Client: The target is the ChsH2 C-terminal OB-fold domain-containing protein, from bacteria. Its sequence: MSEKDPQTTPQPPSRVVSVEDQPFWDALDAGTFMLARCTCGASYARSQACLRCGANAQALTWGPASGRGTVRTFIVFDKPYHPYFKERLPYVVAVVALEEGPEITTNVIDTDVANVKIGMPVRIIIRKRGEHAIHQASARV
The binder is a 65-residue minibinder. Its starting sequence, our first reference: QSIYEKIPELALLILRALSNKQGPEKVEKYIEELKKLIKKAKGSSSVRIRIFFGDKEYTFYSSDN
Where does it sit?

Consultant: On a mostly greasy face of the target. Strand residues F74, I75, V76, F77, Y91, V93 and V95 form its core, loop residues Y81 and H82 flank it, and P83 and F85 lie in helices. Charge is sparse: D78 and E103 are acidic, K79 and R72 basic. The binder uses two elements. In its first helix, I7, P8, A11, L12, L15 and S19 face the target. In its first strand, R48, R50 and F52 form backbone-backbone hydrogen bonds with the target's D78, V76 and F74, and R48 and R50 also form salt bridges with D78. Bear in mind that the structures and the binding outcomes alike are computed, not measured.

Client: First design: Y4F + P8R + S19A + N20K, all in helix 1. Y4 only grazes the target's Y81, P8 packs against F77 and Y81, S19 packs on V95 and hydrogen-bonds to E103, and N20 has no steady contact. Should I expect these to leave binding intact, or change it?

Consultant: Change it, for the better, by the predictions; this becomes the reference. F4 now packs on the target's Y81. R8 keeps F77 and Y81, adds F85 and hydrogen-bonds to Y91. A19 keeps V95 but loses the bond to E103, and K20 still touches nothing steadily. A likely reason is R8's longer reach with a polar end, though the four changes aren't separated.

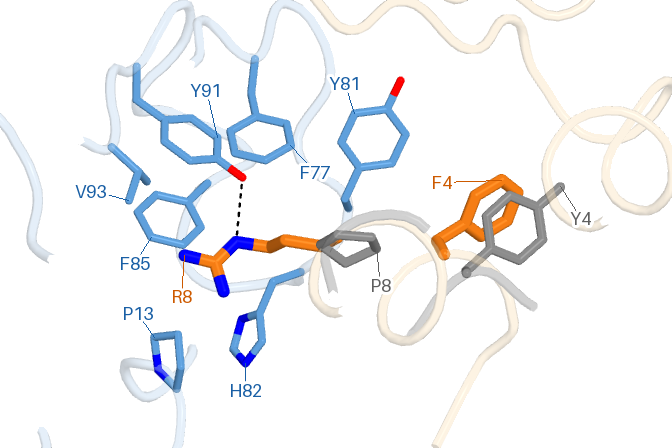
Close-up of P8R and Y4F, with the old side chains in gray, the new ones in orange and the target's residues, including F77, Y81, F85 and Y91, in blue. Dashes in these pictures mark polar contacts in a single prediction; the text follows the consensus of the predictions, so the two can differ.

Client: Next, L15A + F53H. L15 in helix 1 covers the target's T73, F74, I75, V93, A94 and V95; F53 in strand 1 packs on T73. Does this compromise recognition of the target?

Consultant: No, recognition is predicted to improve, and the pair is carried forward. A15 keeps only I75 from that packing, while its backbone hydrogen-bonds to T73. H53 still packs on T73. Nearby, A19 now packs on the target's R72, and K20 forms a salt bridge with E103. That pairing of opposite charges may help, but the contacts don't really explain why losing so much of L15's packing is tolerated.

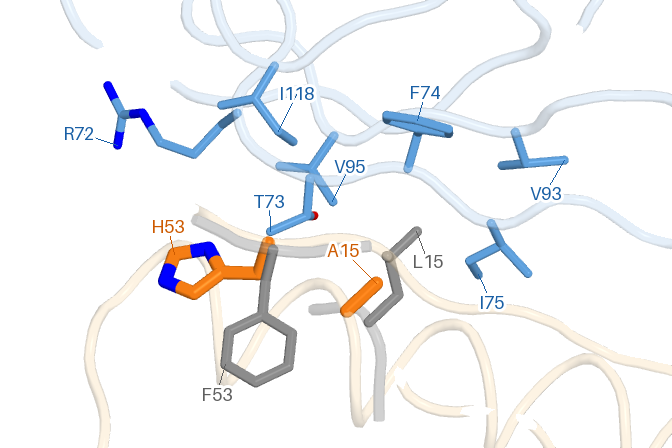
Close-up of L15A and F53H beside the target's T73, I75 and V93.

Client: Now R48Y alone. R48 opens strand 1, with a salt bridge to the target's D78 and a backbone hydrogen bond to Y81. Before I put it on the order sheet, tell me: does it hurt binding?

Consultant: No, it's predicted to help, and Y48 joins the reference. The salt bridge goes, but Y48 packs on D78 and its backbone still bonds to Y81. The binder's S46 also gains a hydrogen bond to the target's K79. As this is a single change, the gain belongs to it: a broad aromatic side chain seems to serve here at least as well as a charged one.

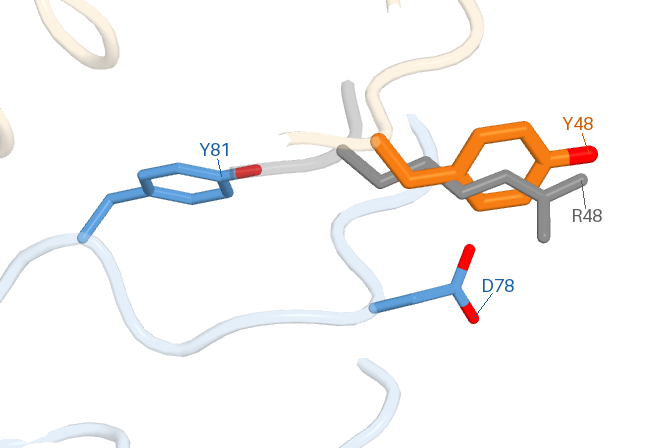
Close-up of R48Y beside the target's D78 and Y81.

Client: E5L + R50S. E5, in helix 1, has a backbone-backbone hydrogen bond with the target's Y81 and packs on H82. R50, mid-strand, has one with V76, packs on V76 and forms a salt bridge with D78. Would this design tighten or loosen the grip?

Consultant: Loosen it, and by a wide margin in the predictions; the reference stays. L5 has no steady contact. S50 keeps its backbone bond with V76 but loses the packing and the salt bridge, and the binder's F4, I7 and R8 all lose their packing on Y81. Serine is short and uncharged, so it can't replace arginine's pairing with D78. How much of the damage is due to L5 can't be told.

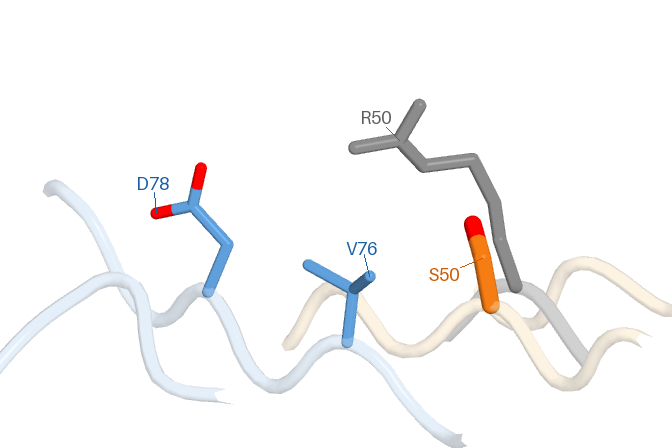
Close-up of R50S beside the target's V76 and D78.

Client: Good or bad for binding: L12I + L13I + R16E + S46G? In helix 1, L12 packs on the target's I75 and V93, L13 has no steady contact, and R16 only grazes V95 and T105. S46, in the loop before strand 1, hydrogen-bonds to K79.

Consultant: Good, by prediction, and all four are carried forward. I12 holds the same two contacts, and I13 remains without any. E16 gains a hydrogen bond to the target's T105, while G46 gives up the one to K79 and merely brushes K79 and Y81. The new polar contact at E16 is the likeliest contributor, but nothing here isolates it.

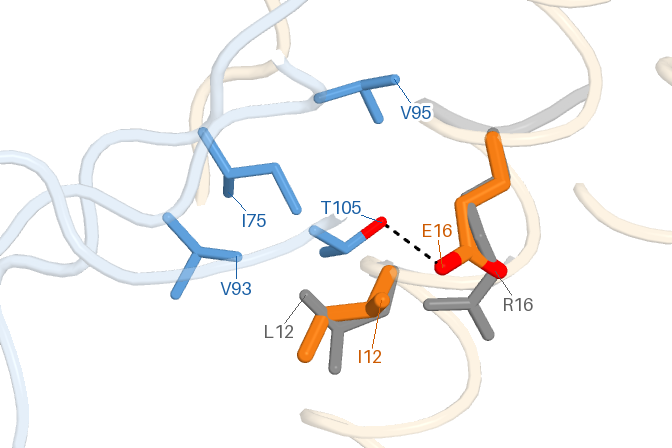
Close-up of L12I and R16E beside the target's I75, V93, V95 and T105.

Client: R8M + F52V: keep or toss, binding-wise? R8 packs on the target's F77, Y81 and F85 and hydrogen-bonds to Y91. F52, in strand 1, has a backbone-backbone bond with F74 and packs on F74 and V76.

Consultant: Toss; binding is predicted to worsen, so the reference stands. M8 packs on all four of those aromatic residues but has no hydrogen bond. V52 keeps the backbone bond and F74, and trades V76 for I118. The salt bridge between the binder's R50 and D78 is also lost. Methionine can supply grease but not arginine's polar contact, and valine is smaller than phenylalanine; either could matter.

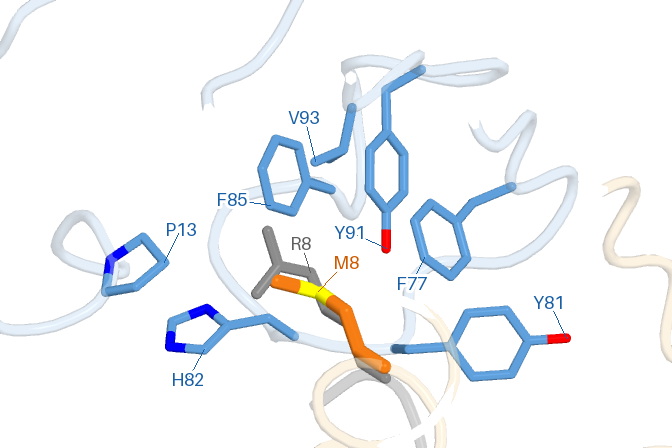
Close-up of R8M beside the target's F77, Y81, F85 and Y91.

Client: R8Q + A11E + L18I + F52M. R8 and F52 are as you just described them in the reference. A11 packs on the target's F77, and L18, further along helix 1, only grazes T73. Should I expect binding to stay intact, or change?

Consultant: Change, much for the worse in the predictions; the reference is kept. The model finds no reliable docked arrangement, so there are no new contacts to read. One plausible problem is A11E, which puts a larger, charged side chain where a small one faces the target's F77. The other changes may share the blame.

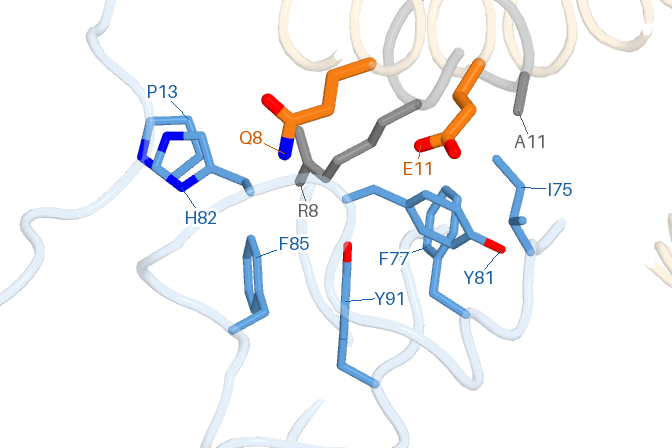
Close-up of R8Q and A11E, laid onto the earlier design's pose, near the target's F77, Y81, F85 and Y91.

Client: Does F4L + A11V + E16D + R50V compromise recognition? F4 packs on the target's Y81, A11 on F77, E16 hydrogen-bonds to T105, and R50 has its V76 contacts and the D78 salt bridge.

Consultant: Yes, recognition is predicted to be badly compromised, and the reference doesn't move. Again the binder can't be placed with confidence, so the new contacts are unknown. Valine at 50 has no charge to offer the target's D78, which is a reasonable suspect, but four changes came together and none can be singled out.

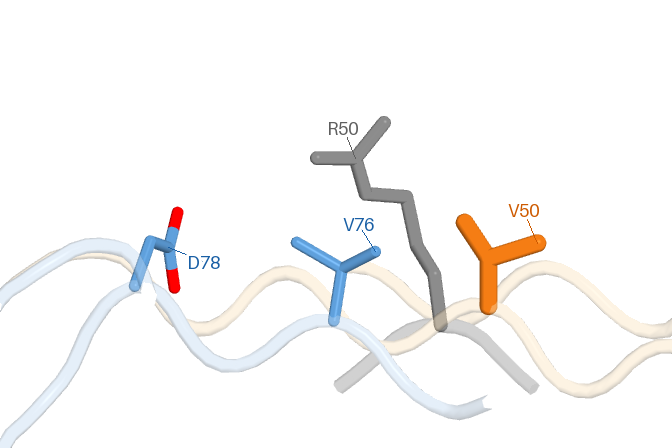
Close-up of R50V beside the target's V76 and D78.

Client: F4W + E5Y + R50Y + G54V next. F4 packs on the target's Y81; E5 bonds to Y81 through its backbone and packs on H82; R50 is as before; G54, in the loop after strand 1, only grazes I118. Before this goes on the order sheet, does it hurt binding?

Consultant: Yes, binding is predicted to suffer heavily, so the reference holds. W4 still packs on Y81, and V54 still only grazes I118. Y5 is reduced to grazing Y81. Y50 keeps both its backbone bond and its packing with V76, yet loses the salt bridge. That fits a need for positive charge opposite D78, though Y5's lost contacts are a rival explanation.

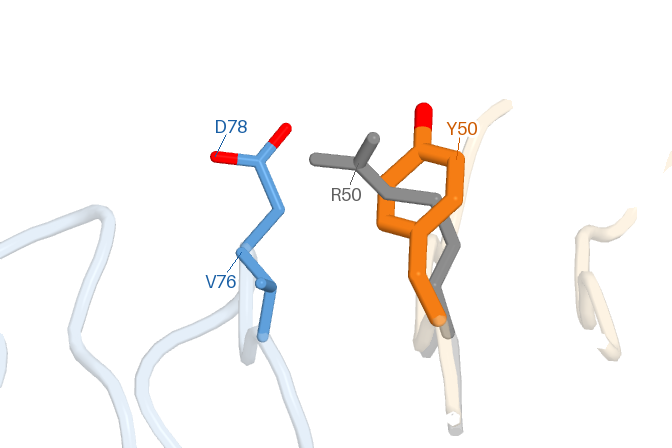
Close-up of R50Y beside the target's V76 and D78.

Client: Would R8L + R50L tighten or loosen the grip on the target? That replaces both arginines, the one among F77, Y81, F85 and Y91 and the one paired with D78.

Consultant: Loosen it, greatly, according to the predictions; the reference remains. L8 packs only on the target's F77. L50 keeps the backbone bond with V76 but neither the packing nor the salt bridge. Leucine is shorter than arginine and has no polar end, so it likely can't do either job. Which loss costs more isn't resolved.

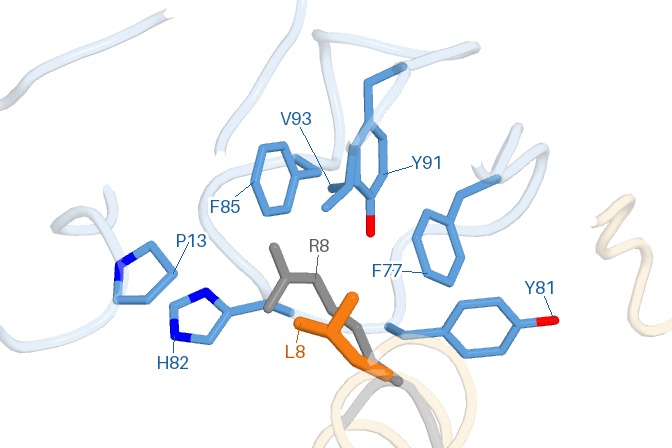
Close-up of R8L beside the target's F77, Y81, F85 and Y91.

Client: Good or bad for binding: L18Y, on its own? L18 only grazes the target's T73.

Consultant: Neither good nor bad, by prediction, so the reference is unchanged. Y18 also just grazes T73. With so little contact before or after, this position probably sits at the margin of the interface, where a larger aromatic side chain is tolerated.

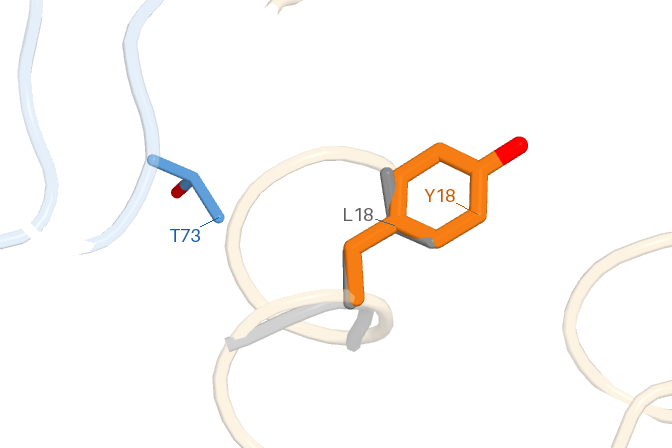
Close-up of L18Y beside the target's T73.

Client: E5Q + E9N + E33R + G54E: keep or toss? E5 has its backbone bond with the target's Y81 and packs on H82. E9 in helix 1 and E33 in helix 2 have no steady contact, and G54 grazes I118.

Consultant: Either; binding is predicted to be about the same, and the reference stays. Q5 preserves both of E5's contacts, N9 and R33 still touch nothing steadily, and E54 only grazes I118. Glutamine is close to glutamate in size but uncharged, so the charge at position 5 appears dispensable.

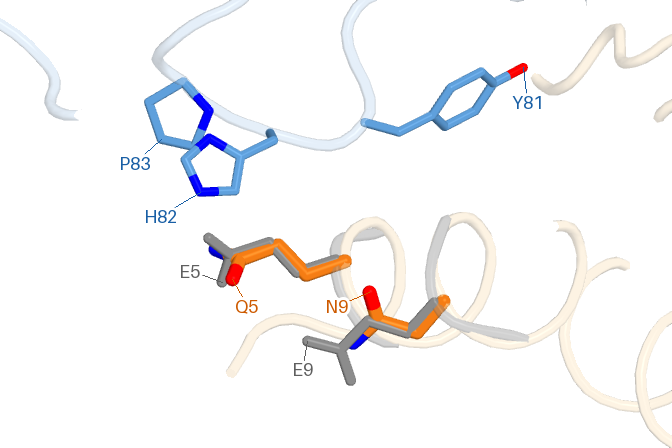
Close-up of E5Q and E9N near the target's Y81, H82 and P83.

Client: Y48F alone. Y48 packs on the target's D78, and its backbone bonds to Y81. Should I expect binding to stay intact, or change?

Consultant: Stay intact, as predicted, with no new reference. F48 makes the same two contacts. Phenylalanine is tyrosine without the hydroxyl, so the aromatic ring seems to be what counts here.

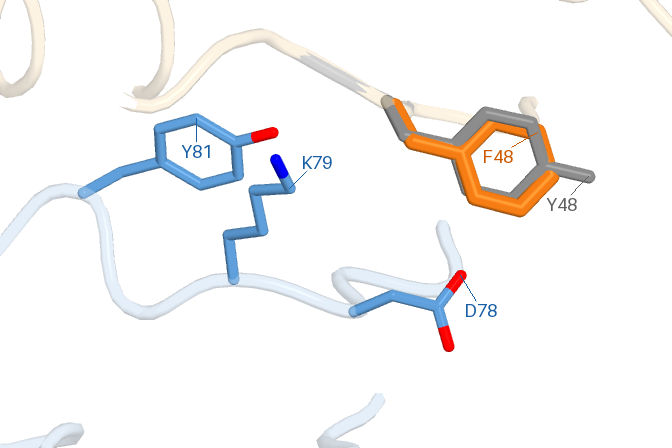
Close-up of Y48F beside the target's D78 and Y81.

Client: Does S2N + K6R + E32K + A41T compromise recognition? S2 is in the leading loop, K6 in helix 1, and E32 and A41 in helix 2. None has a steady contact with the target.

Consultant: No, recognition is predicted to be essentially unaffected, and the reference stays put. All four replacements are also without steady contacts. Even E32K, which reverses a charge, makes no visible difference, presumably because it happens away from the interface.

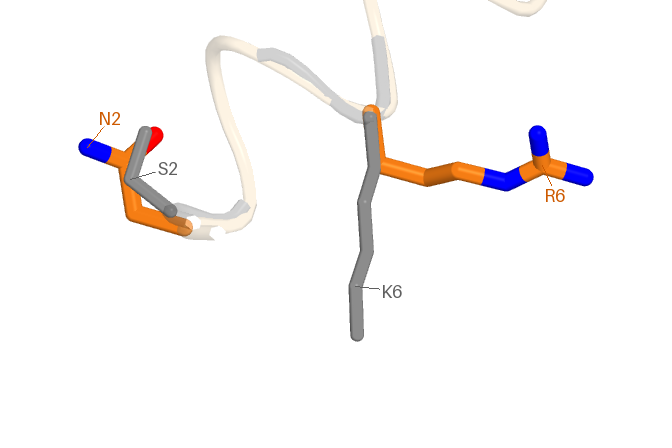
Close-up of S2N and K6R, with no target residue close enough to be drawn.

Client: A11R, by itself. A11 packs on the target's F77. Before I put it on the order sheet, does it hurt binding?

Consultant: Yes, binding is predicted to suffer severely, and the reference stands. No dependable pose emerges, so R11's contacts can't be described. Here the loss does belong to one change. Arginine is far bulkier than alanine and charged, and there is probably no room for it against the target at this point in the helix.

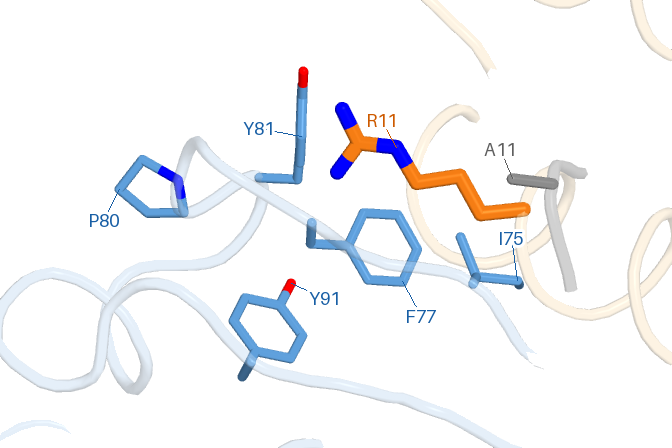
Close-up of A11R, laid onto the earlier design's pose, near the target's I75, F77 and Y81.

Client: Would F4M + A11F + A15V + G46D tighten or loosen the grip? F4 packs on the target's Y81 and A11 on F77; A15 packs on I75 and bonds to T73 through its backbone; G46 grazes K79 and Y81.

Consultant: Loosen it, by a large predicted margin, leaving the reference in place. Once more there is no trustworthy pose. A11F is greasy rather than charged, but it is still much larger than alanine, so size alone may be a problem at 11. The other three changes can't be cleared.

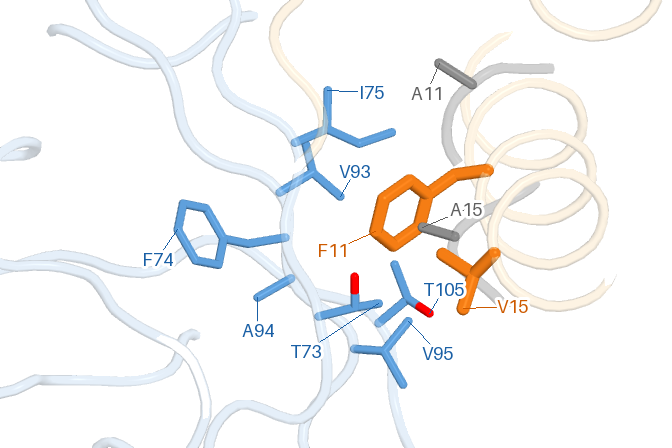
Close-up of A11F and A15V near the target's I75, V93 and V95.

Client: Good or bad for binding: A15D + E16D + V47E + R50K? A15 and R50 are as before, E16 hydrogen-bonds to the target's T105, and V47, just ahead of strand 1, packs on Y81.

Consultant: Bad, and strongly so in the predictions; the reference isn't replaced. No confident placement results. R50K keeps the positive charge, so charge loss at 50 can't be the reason this time. A15D and V47E both put an acidic group where a small or greasy side chain had packed, which is a likelier cause, but not a proven one.

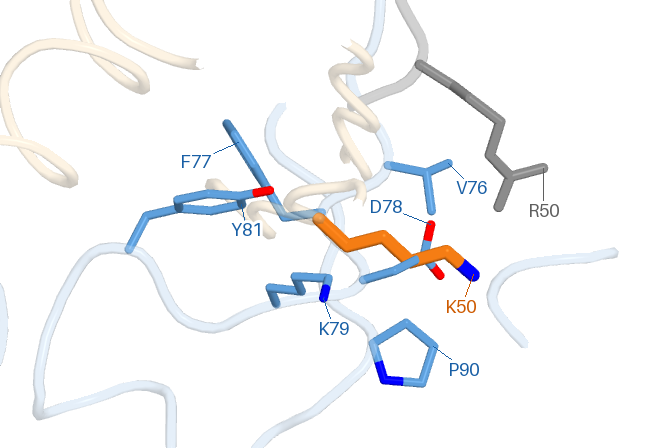
Close-up of R50K, laid onto the earlier design's pose, near the target's V76 and D78.

Client: So which design comes out on top?

Consultant: The reference set by L12I + L13I + R16E + S46G, which also carries the earlier gains. It is predicted to bind far better than the starting design, with a confidently modelled interface. Its sequence: QSIFEKIRELAIIIAEALAKKQGPEKVEKYIEELKKLIKKAKGSSGVYIRIFHGDKEYTFYSSDN

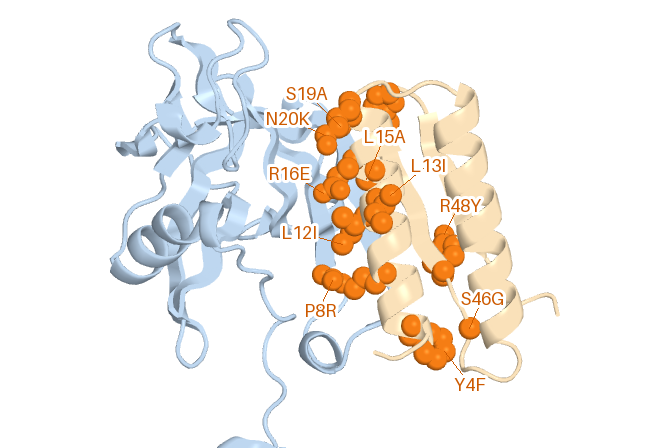
The whole final complex, with the target in pale blue, the binder in pale orange and the side chains that differ from the start as orange spheres.

Client: What does this target want from a binder?

Consultant: The predictions favor a helix and a strand that share the greasy face. On the helix, position 11 should stay small: arginine alone ruins the predicted binding, and every design with glutamate, valine or phenylalanine there fails too. Alanine also serves at 15, where the designs with valine or aspartate fail, though always in company. Position 12 suits a greasy branched side chain, leucine or isoleucine, against I75 and V93. Position 8 favors arginine, which combines packing on F77, Y81 and F85 with a hydrogen bond to Y91; designs with methionine, glutamine or leucine there all do worse, never as single changes. Phenylalanine at 4 packs on Y81, and glutamate at 16 can reach T105.

On the strand, keep arginine at 50, packed on V76 and paired with D78. Every design that replaces it falls far behind, even the one with lysine, but each carries other changes. An aromatic side chain at 48 is the best-supported choice, since tyrosine beats arginine and phenylalanine matches it, both as single changes. Phenylalanine at 52 packs on F74 and V76, and the designs with valine or methionine there do worse, again in company.

Avoid bulk at 11, and be wary of acidic groups at 15 and 47. The positions without steady contacts, such as 2, 6, 32 and 41, look free to vary, so they are the place to tune other properties rather than to seek affinity.